# Mutating a minibinder against a JAB domain protein

The target was a JAB domain-containing protein from Nitrososphaerota.

Target sequence, possibly a single domain of the protein: MRRVVFKKDVLVGLLEISRNLHPREAIVLLRGKEVGQDIILEEVLLAPASIYGEGFSGFRLDMLSMDFSLVGVAHSHPSGIPVPSVEDLNNMIGRVLVIVAAPYSGEDCVVAYNSRGERLQVVVESSGG

Starting binder sequence: SNEELEKVYKESLREAQKEGLKYFEEKGLDSKNPKELAEGMRFVKKEVRKEAFKRFKKIGAPEEMIENIIHPVELYIYVFERANR

Structure prediction before any mutation:
């Protein structure tokens, strides 16, 4: 994997979610696909409100759909530091980790890493489609 | 078939959910306590893998396919844990 490619609405949505939750950490799932050396990010999935309820009994594992399009996670850094922590790298999951740092102003606030902890080039689609 | 895979998937998750709830109750784990939640979720992750591998292997699914099937579940669990730490 060399690049992560954001559809424009995915990037905009991720930045907006992060700004709206600031100074709380935004944590979301990412849908997409692999094409050659690229991970194409197509959709941000918000966690259901039930995950913020009363622990495991509110988390309905048995209601999850079989979904092969989930490729990774994103979380925000209200600190403004666009670098994964040691804990982030030690707990890498999915094909991609995306970090969005305050002030959440554009693609220069975004970094991405693959499952091996290697930095990915961030690319944003410039045209529709 | 996809219908068979979906059925086995749902059965695996239903059983893991049941065993997870039982574990939290029997151990008296407080989900509002981050360390106790983490203990309970370690058990749940193991149960998901155990139940899925058991059932999918029984219907002949290769190990790589099983890993790909459970990976999204592990992503959801990760998000849940991080949101509640």
């Amino acid at each position: 994997m060399r690049r992560v490619v954001f559809k424009k609405d995915v990037l905009v949505g991720l930045l907006e979610i992060s700004r709206n939750l600031h100074p709380r950490e935004a944590i979301v799932l990412l849908r997409g696909k692999e094409v050659g050396q690229d991970i194409i990010l197509e959709e941000v999935l918000l966690a259901p409100a039930s995950i913020y309820g009363e622990g495991f009994s509110g988390f309905r594992l048995d209601m999850l759909s079989m979904d092969f399009s989930l490729v990774g996670v994103a979380h925000s850094h209200p600190s403004g530091i666009p670098v994964p922590s040691v804990e982030d790298l030690n707990n890498m999951i999915g094909r991609v980790l995306v970090i969005v740092a305050a002030p959440y102003s554009g693609e220069d606030c975004v970094v991405a890493y693959n499952s091996r902890g290697e930095r990915l080039q961030v690319v944003v689609e410039s045209s529709g489609g | 078939s996809n219908e068979e895979l979906e059925k086995v998937y749902k059965e695996s998750l239903r059983e893991a959910q049941k065993e997870g709830l039982k574990y939290f109750e029997e151990k008296g784990l407080d989900s509002k306590n981050p360390k106790e939640l983490a203990e309970g979720m370690r058990f749940v992750k193991k149960e998901v893998r155990k139940e899925a591998f058991k059932r999918f292997k029984k219907i002949g699914a290769p190990e790589e396919m099983i890993e790909n099937i459970i990976h999204p579940v592990e992503l959801y669990i990760y998000v849940f844990e991080r949101a509640n730490r």

All structures and changes in binding described here were predicted by computer, and none was measured in the lab.

## The ends of helix 3 and the neighbouring helices

Round 1 tried Asn68Arg in the binder's helix 3, and according to the structural model it decreased binding. Asn68 had only brushed target Phe68 and Arg95, and the arginine grazed Phe68 alone. Farther away, binder Phe80 lost contact with target Gly55 and Phe56, though no clear cause emerged. The starting design remained the reference, the best design so far and the basis for the next round.

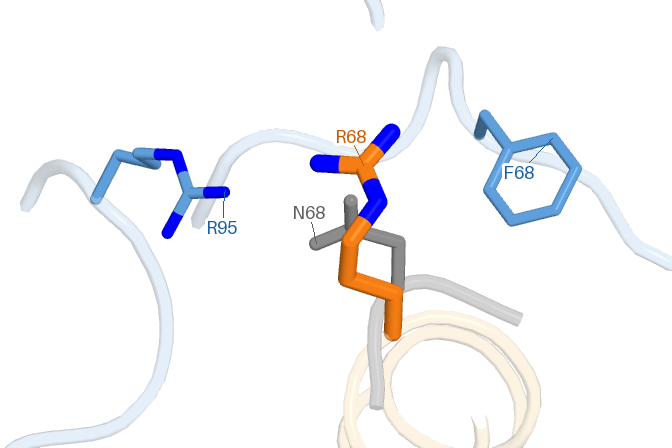
Asn68Arg near target Phe68 and Arg95, with the old side chain in gray, the new one in orange and target residues in blue. These views use one predicted model apiece and draw its polar contacts as dashes; a bond that most other predictions lack is treated as absent in the text.

As far as predicted binding went, Tyr9Trp+Arg82Tyr in round 2 was severely detrimental. In helix 1, tryptophan still lay against target Ser65 and Met66. In helix 3, tyrosine hydrogen-bonded to target Glu25 and His75 but could not replace arginine's salt bridges to Glu25 and Asp88. The missing charge was a plausible cause, although this pair alone could not establish it.

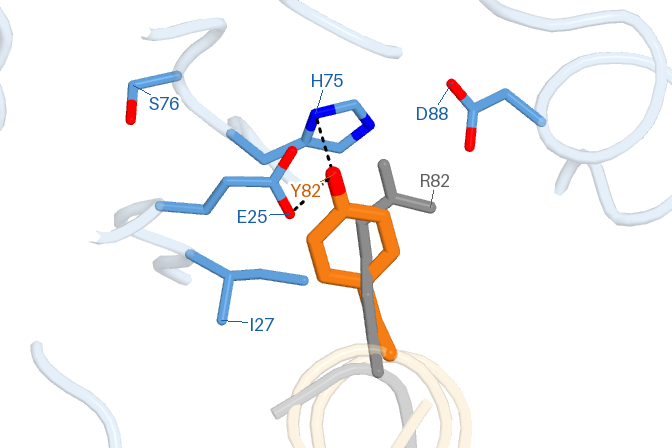
Arg82Tyr among target Glu25, Ile27, His75 and Asp88.

In round 3, Ser31Pro+Asn84Leu seemed to diminish modelled affinity sharply. Binder Ser31, in a loop, had hydrogen-bonded to the backbone of target Phe56, and Asn84, at the end of helix 3, to that of Ile51. Neither proline nor leucine has a side chain capable of such bonds. Both links vanished, and either loss could have mattered.

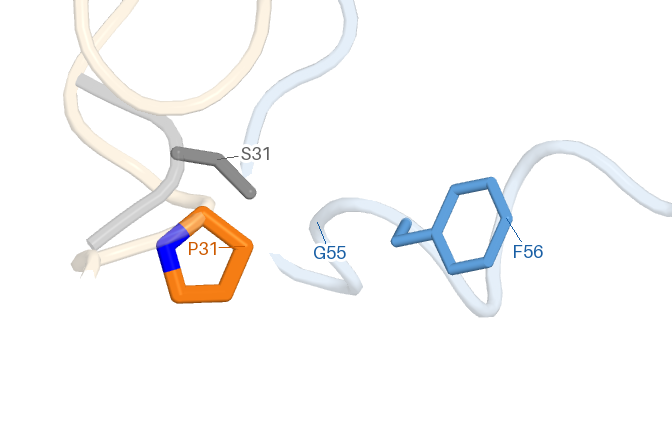
Ser31Pro beside target Gly55 and Phe56.

Round 4 suggested that Met41Lys, in helix 2, might render the binder far less potent than the reference in predicted binding. Methionine had rested on target Phe56, whereas lysine found no lasting partner, and binder Gln17 and Phe80 also stopped packing against that residue. A charge probably disrupted the largely nonpolar cluster around the ring.

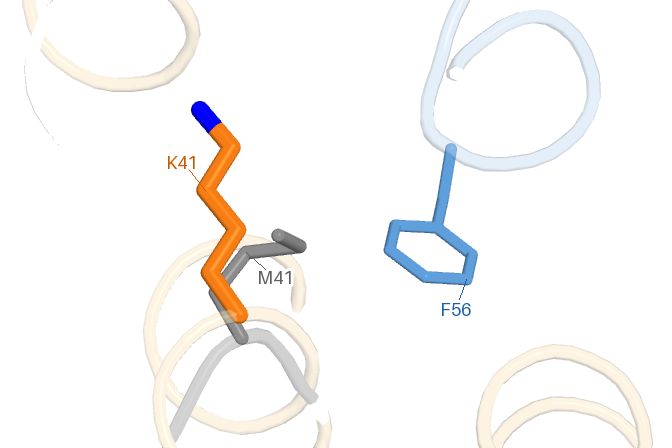
Met41Lys next to target Phe56.

The computed grip of the Arg82Lys variant, in round 5, loosened greatly. Lysine kept the positive charge and formed salt bridges with target Glu87 and Asp88, but gave up Glu25 and the hydrogen bond to His75. Charge alone was apparently not enough. Arginine's broad guanidinium group can engage several partners in a way that lysine's compact amine cannot.

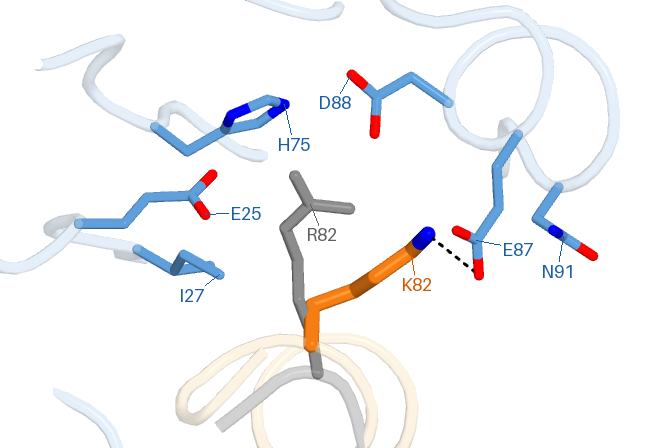
Arg82Lys with target Glu25, His75, Glu87 and Asp88.

## The body of helix 3 and the middle of helix 1

Basically, Pro72Ile pushed predicted binding upward in round 6, and the variant became the reference. Proline had touched target Asp67 and Leu70, while isoleucine touched Asp67 and Phe68. Binder Tyr9 also gained a hydrogen bond to the backbone of target Leu64. Since proline lacks the amide hydrogen used in helical bonding, the benefit may have come from helix geometry as well as packing.

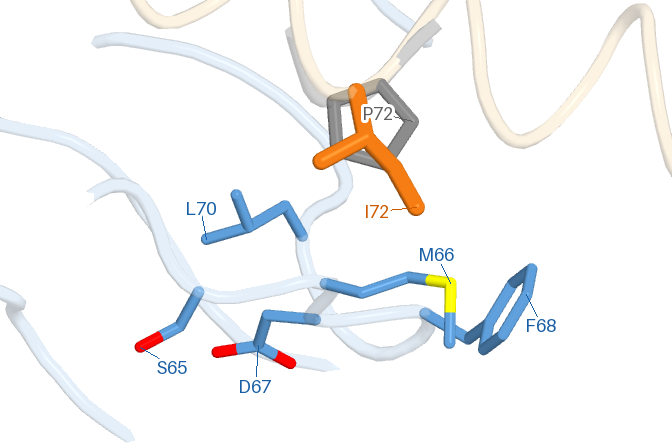
Pro72Ile against target Asp67, Phe68 and Leu70.

According to the model, round 7's Leu13Lys+Asn84Met decreased binding. In helix 1, lysine retained leucine's contacts with target Leu61 and Asp62 and added hydrogen bonds to the backbone of Leu61 and Leu64, while binder Tyr9 lost its own bond to Leu64. Methionine dropped asparagine's bond to target Ile51 and merely skimmed Gly53 and Gly55. Neither mutation could be singled out.

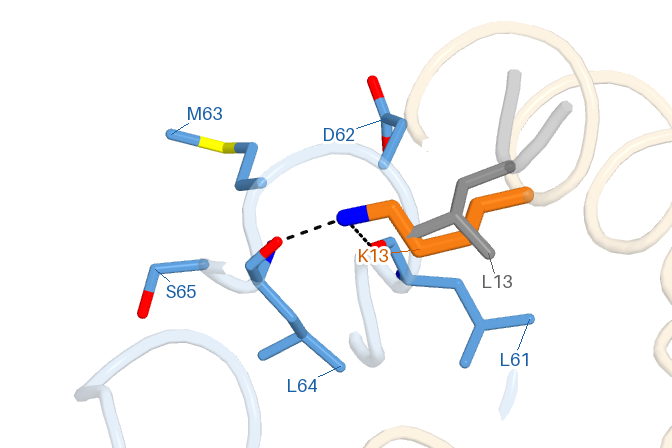
Leu13Lys alongside target Leu61, Asp62 and Leu64.

For predicted binding, Ile72His+Leu75Met in round 8 was strongly detrimental. Histidine bonded to the backbone of target Asp67 and traded Phe68 for Leu70, and binder Tyr9 again lost its bond to target Leu64. Methionine kept leucine's partners, target Leu70, Gly72 and Ile93. The contacts therefore hinted that histidine had undone the arrangement seen with isoleucine.

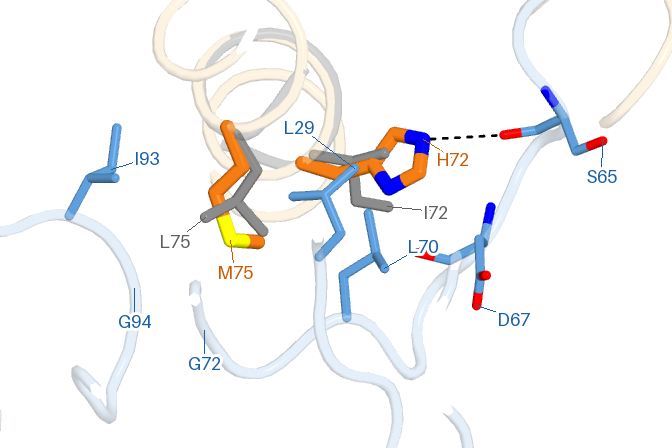
Ile72His+Leu75Met with target Asp67, Leu70, Gly72 and Ile93.

Leu75Phe+Arg82Gln, in round 9, appeared to cut computed affinity steeply. The phenylalanine left target Leu70 and Gly72 for Ile27, Leu29 and Val73, and binder Ile72 came away from target Asp67 and Phe68. Glutamine kept only the contact with target Ile27, losing all of arginine's polar links. That echoed the earlier replacements of Arg82, but the bulky ring may also have contributed.

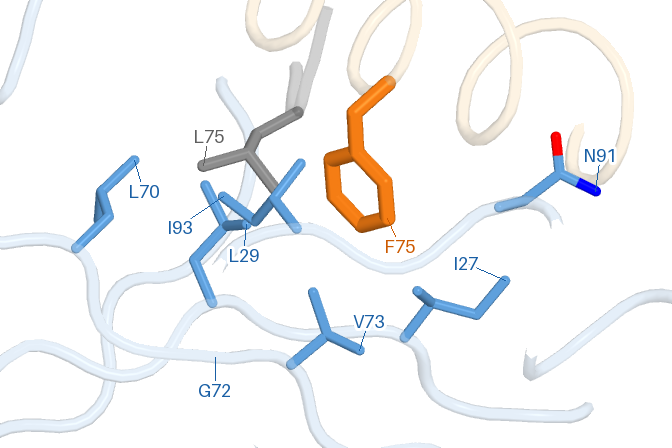
Leu75Phe among target Ile27, Leu29, Leu70, Val73 and Ile93.

In round 10, His71Glu+Leu75Met was predicted to make the binder more potent at binding, and both mutations joined Pro72Ile in the reference. Histidine had hardly reached target Ile93 and Gly94, whereas glutamate settled against Gly94 and formed a salt bridge with Arg95. The flexible methionine added target Val73 and Gly94 to leucine's contacts, and binder Tyr78 gained a hydrogen bond to target His75. The credit could not be divided, but methionine's presence here made histidine the likelier problem in round 8.

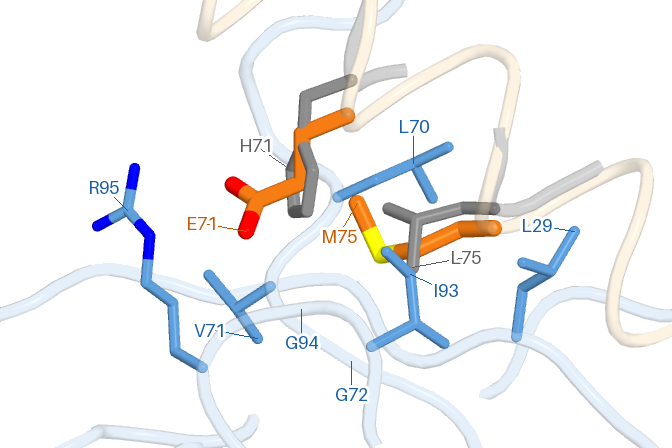
His71Glu+Leu75Met facing target Leu70, Gly72, Ile93, Gly94 and Arg95.

## The faces of helices 1 and 3

With Leu5Met in round 11, the modelled grip neither tightened nor loosened, so the reference stood. Both side chains, near the start of helix 1, made only glancing contact with target Met66, which presumably left little to gain or lose.

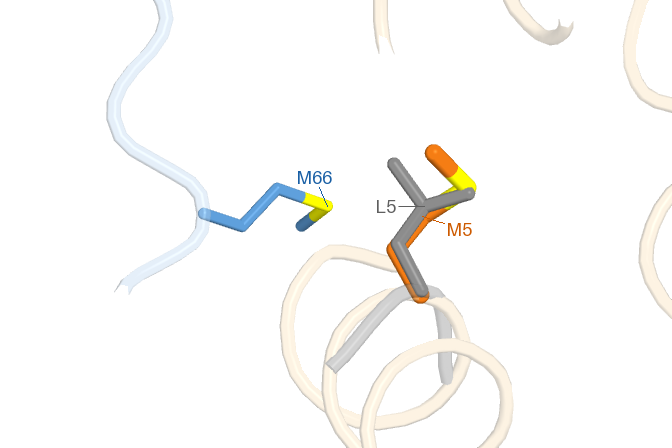
Leu5Met near target Met66.

Round 12's Met75Phe+Phe80Lys pushed predicted binding far downward. In the reference, Met75 filled the patch around target Leu70 and Ile93, and Phe80 nestled among target Ile51, Gly55, Phe56 and Phe59. The variant could not be placed reliably on the target, so its contacts were unknown. Burying a charge in place of Phe80 would probably be costly, but phenylalanine at binder position 75 had also featured in round 9's setback.

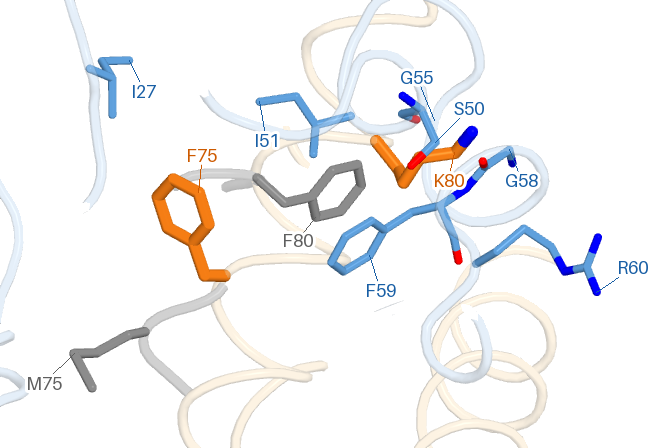
Met75Phe+Phe80Lys laid onto the reference's pose, near target Ile27, Ile51, Gly55 and Phe59.

According to the structural model, Tyr9Trp alone left binding essentially unaffected in round 13, and it was not kept. Tryptophan preserved the packing along target Leu64, Ser65 and Met66 and the backbone hydrogen bond to Leu64, though not the one to Ser65. The reference had changed since round 2, but this tolerance pointed to Arg82Tyr as the likely cause of that earlier drop.

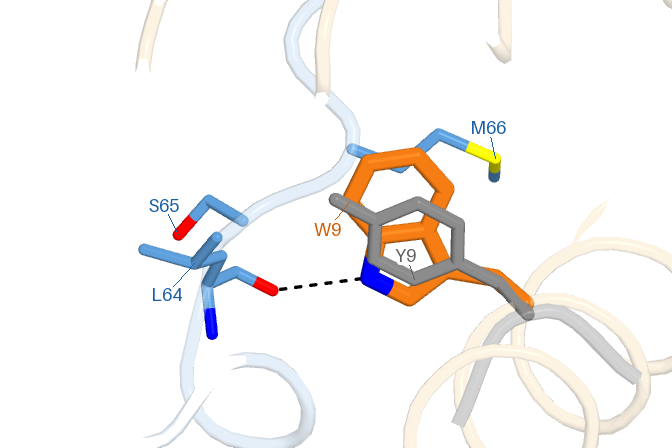
Tyr9Trp along target Leu64, Ser65 and Met66.

As far as computed binding went, Glu74Leu in round 14 was neutral, and glutamate stayed. Either side chain leaned from helix 3 onto target Ile93, so making this contact more hydrophobic brought no evident reward.

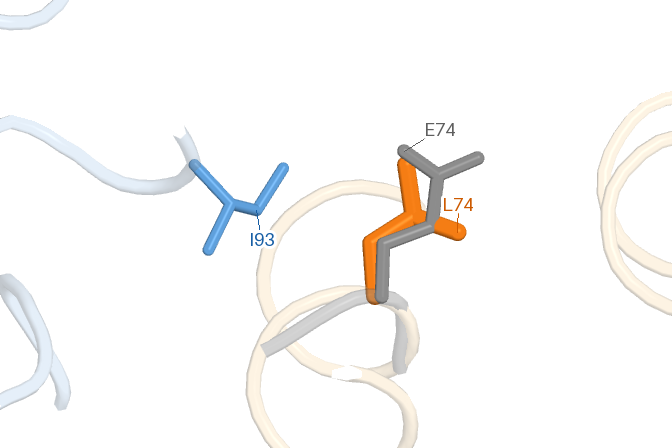
Glu74Leu beside target Ile93.

In round 15, Asn84His seemed to leave predicted affinity intact and was not adopted. Histidine exchanged the hydrogen bond to the backbone of target Ile51 for one to Gly53. Leucine and methionine had offered no such bond, so a polar side chain may suit this spot, although both of those had been tested alongside other mutations.

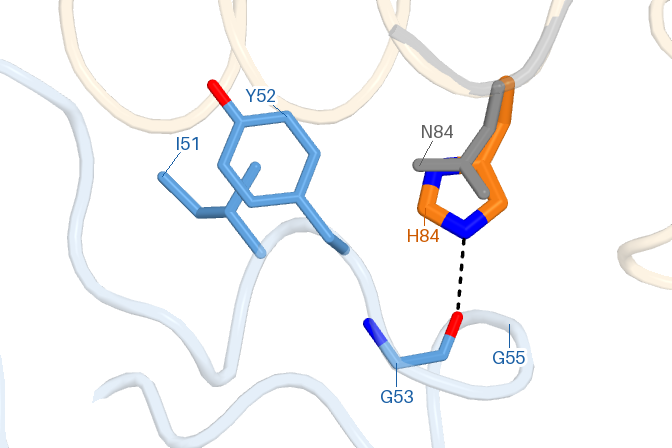
Asn84His by target Ile51, Tyr52 and Gly53.

Arg14Gln, in round 16, left the binder about as potent as the reference in modelled binding and was set aside. This helix 1 arginine had only grazed target Asp62, and glutamine rested against the same residue. The opposite charges had apparently contributed little.

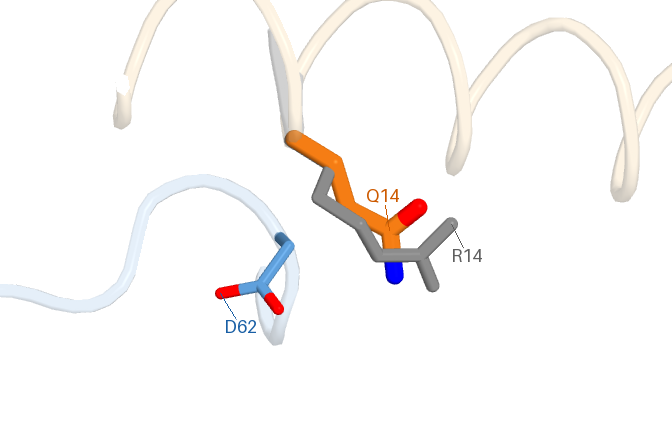
Arg14Gln opposite target Asp62.

The predicted grip of the Glu71Gln variant in round 17 was neither tighter nor looser, so glutamate remained. Glutamine lost the salt bridge to target Arg95, while binder Asn68 picked up a hydrogen bond to that residue. The bridge from round 10 thus looked dispensable, either because it added little or because the new bond compensated.

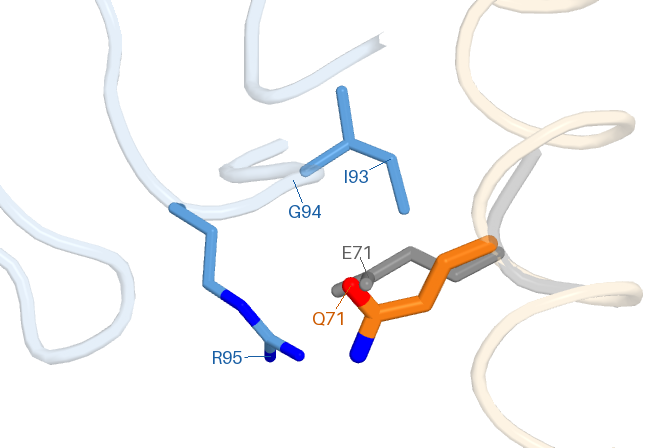
Glu71Gln near target Ile93, Gly94 and Arg95.

Basically, Leu21Glu moved computed binding nowhere in round 18, and the reference held. From helix 1, glutamate still touched target Phe56 but let go of Ser57. Unlike lysine at binder position 41, this charge was tolerated near the ring, perhaps because its tip could stay in water.

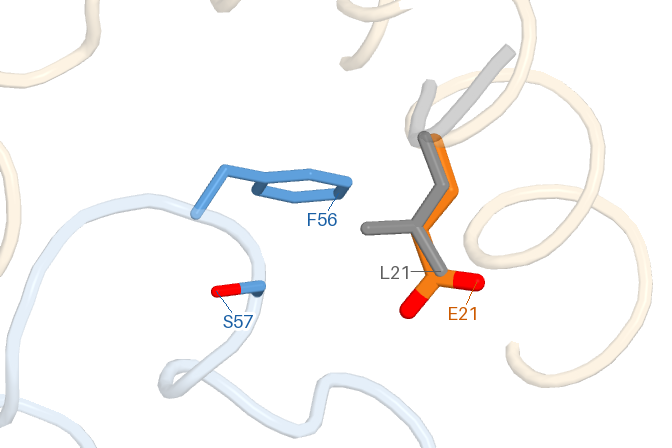
Leu21Glu beside target Phe56 and Ser57.

Round 19 tried Tyr76Val in helix 3, which according to the model greatly decreased binding. Tyrosine had spanned target Leu29, Pro48, Leu64 and Leu70 and hydrogen-bonded to the backbone of Ser65. Valine lost all of these and touched target Phe59 and Leu61 instead. It was probably too short to fill the site, and it had no hydroxyl to offer the backbone.

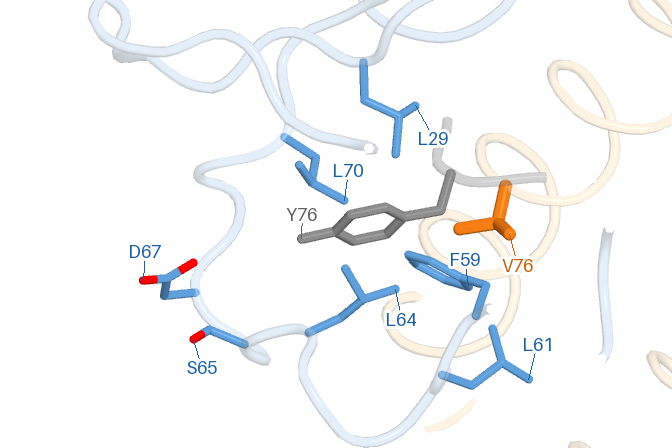
Tyr76Val among target Leu29, Phe59, Leu61, Leu64, Ser65 and Leu70.

## The whole interface

The best design was the round 10 reference, Pro72Ile+His71Glu+Leu75Met, which was predicted to bind far better than the start, with a confidently modelled interface.

Its sequence: SNEELEKVYKESLREAQKEGLKYFEEKGLDSKNPKELAEGMRFVKKEVRKEAFKRFKKIGAPEEMIENIIEIVEMYIYVFERANR

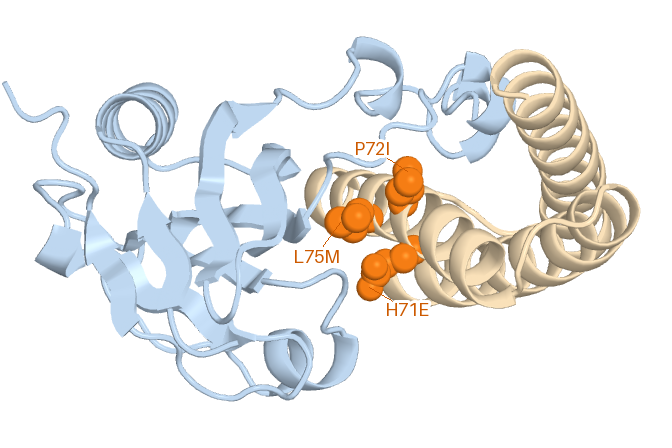
The final complex, with the target in pale blue, the binder in pale orange and the side chains that differ from the start as orange spheres.

The predictions favored a binder anchored by helix 3. The clearest preferences were for Arg82, linking target Glu25, His75 and Asp88, and for Tyr76, reaching the target's leucine-rich patch and the backbone of Ser65. Isoleucine was favored over proline at binder position 72, and methionine at 75 did well alongside glutamate or glutamine at 71. Around target Phe56, the models favored nonpolar Met41 and probably Phe80 on the binder.

Elsewhere on the binder, the predictions accepted tyrosine or tryptophan at position 9 and leaned, less certainly, toward hydrogen-bonding side chains at 31 and 84. The swaps tried at 5, 14, 21 and 74 made little difference. The changes they argued against were replacing Arg82 even with lysine, shrinking Tyr76, and placing lysine at 41 or arginine at 68. On evidence from paired mutations only, they also discouraged histidine at 72, phenylalanine at 75 and lysine at 80.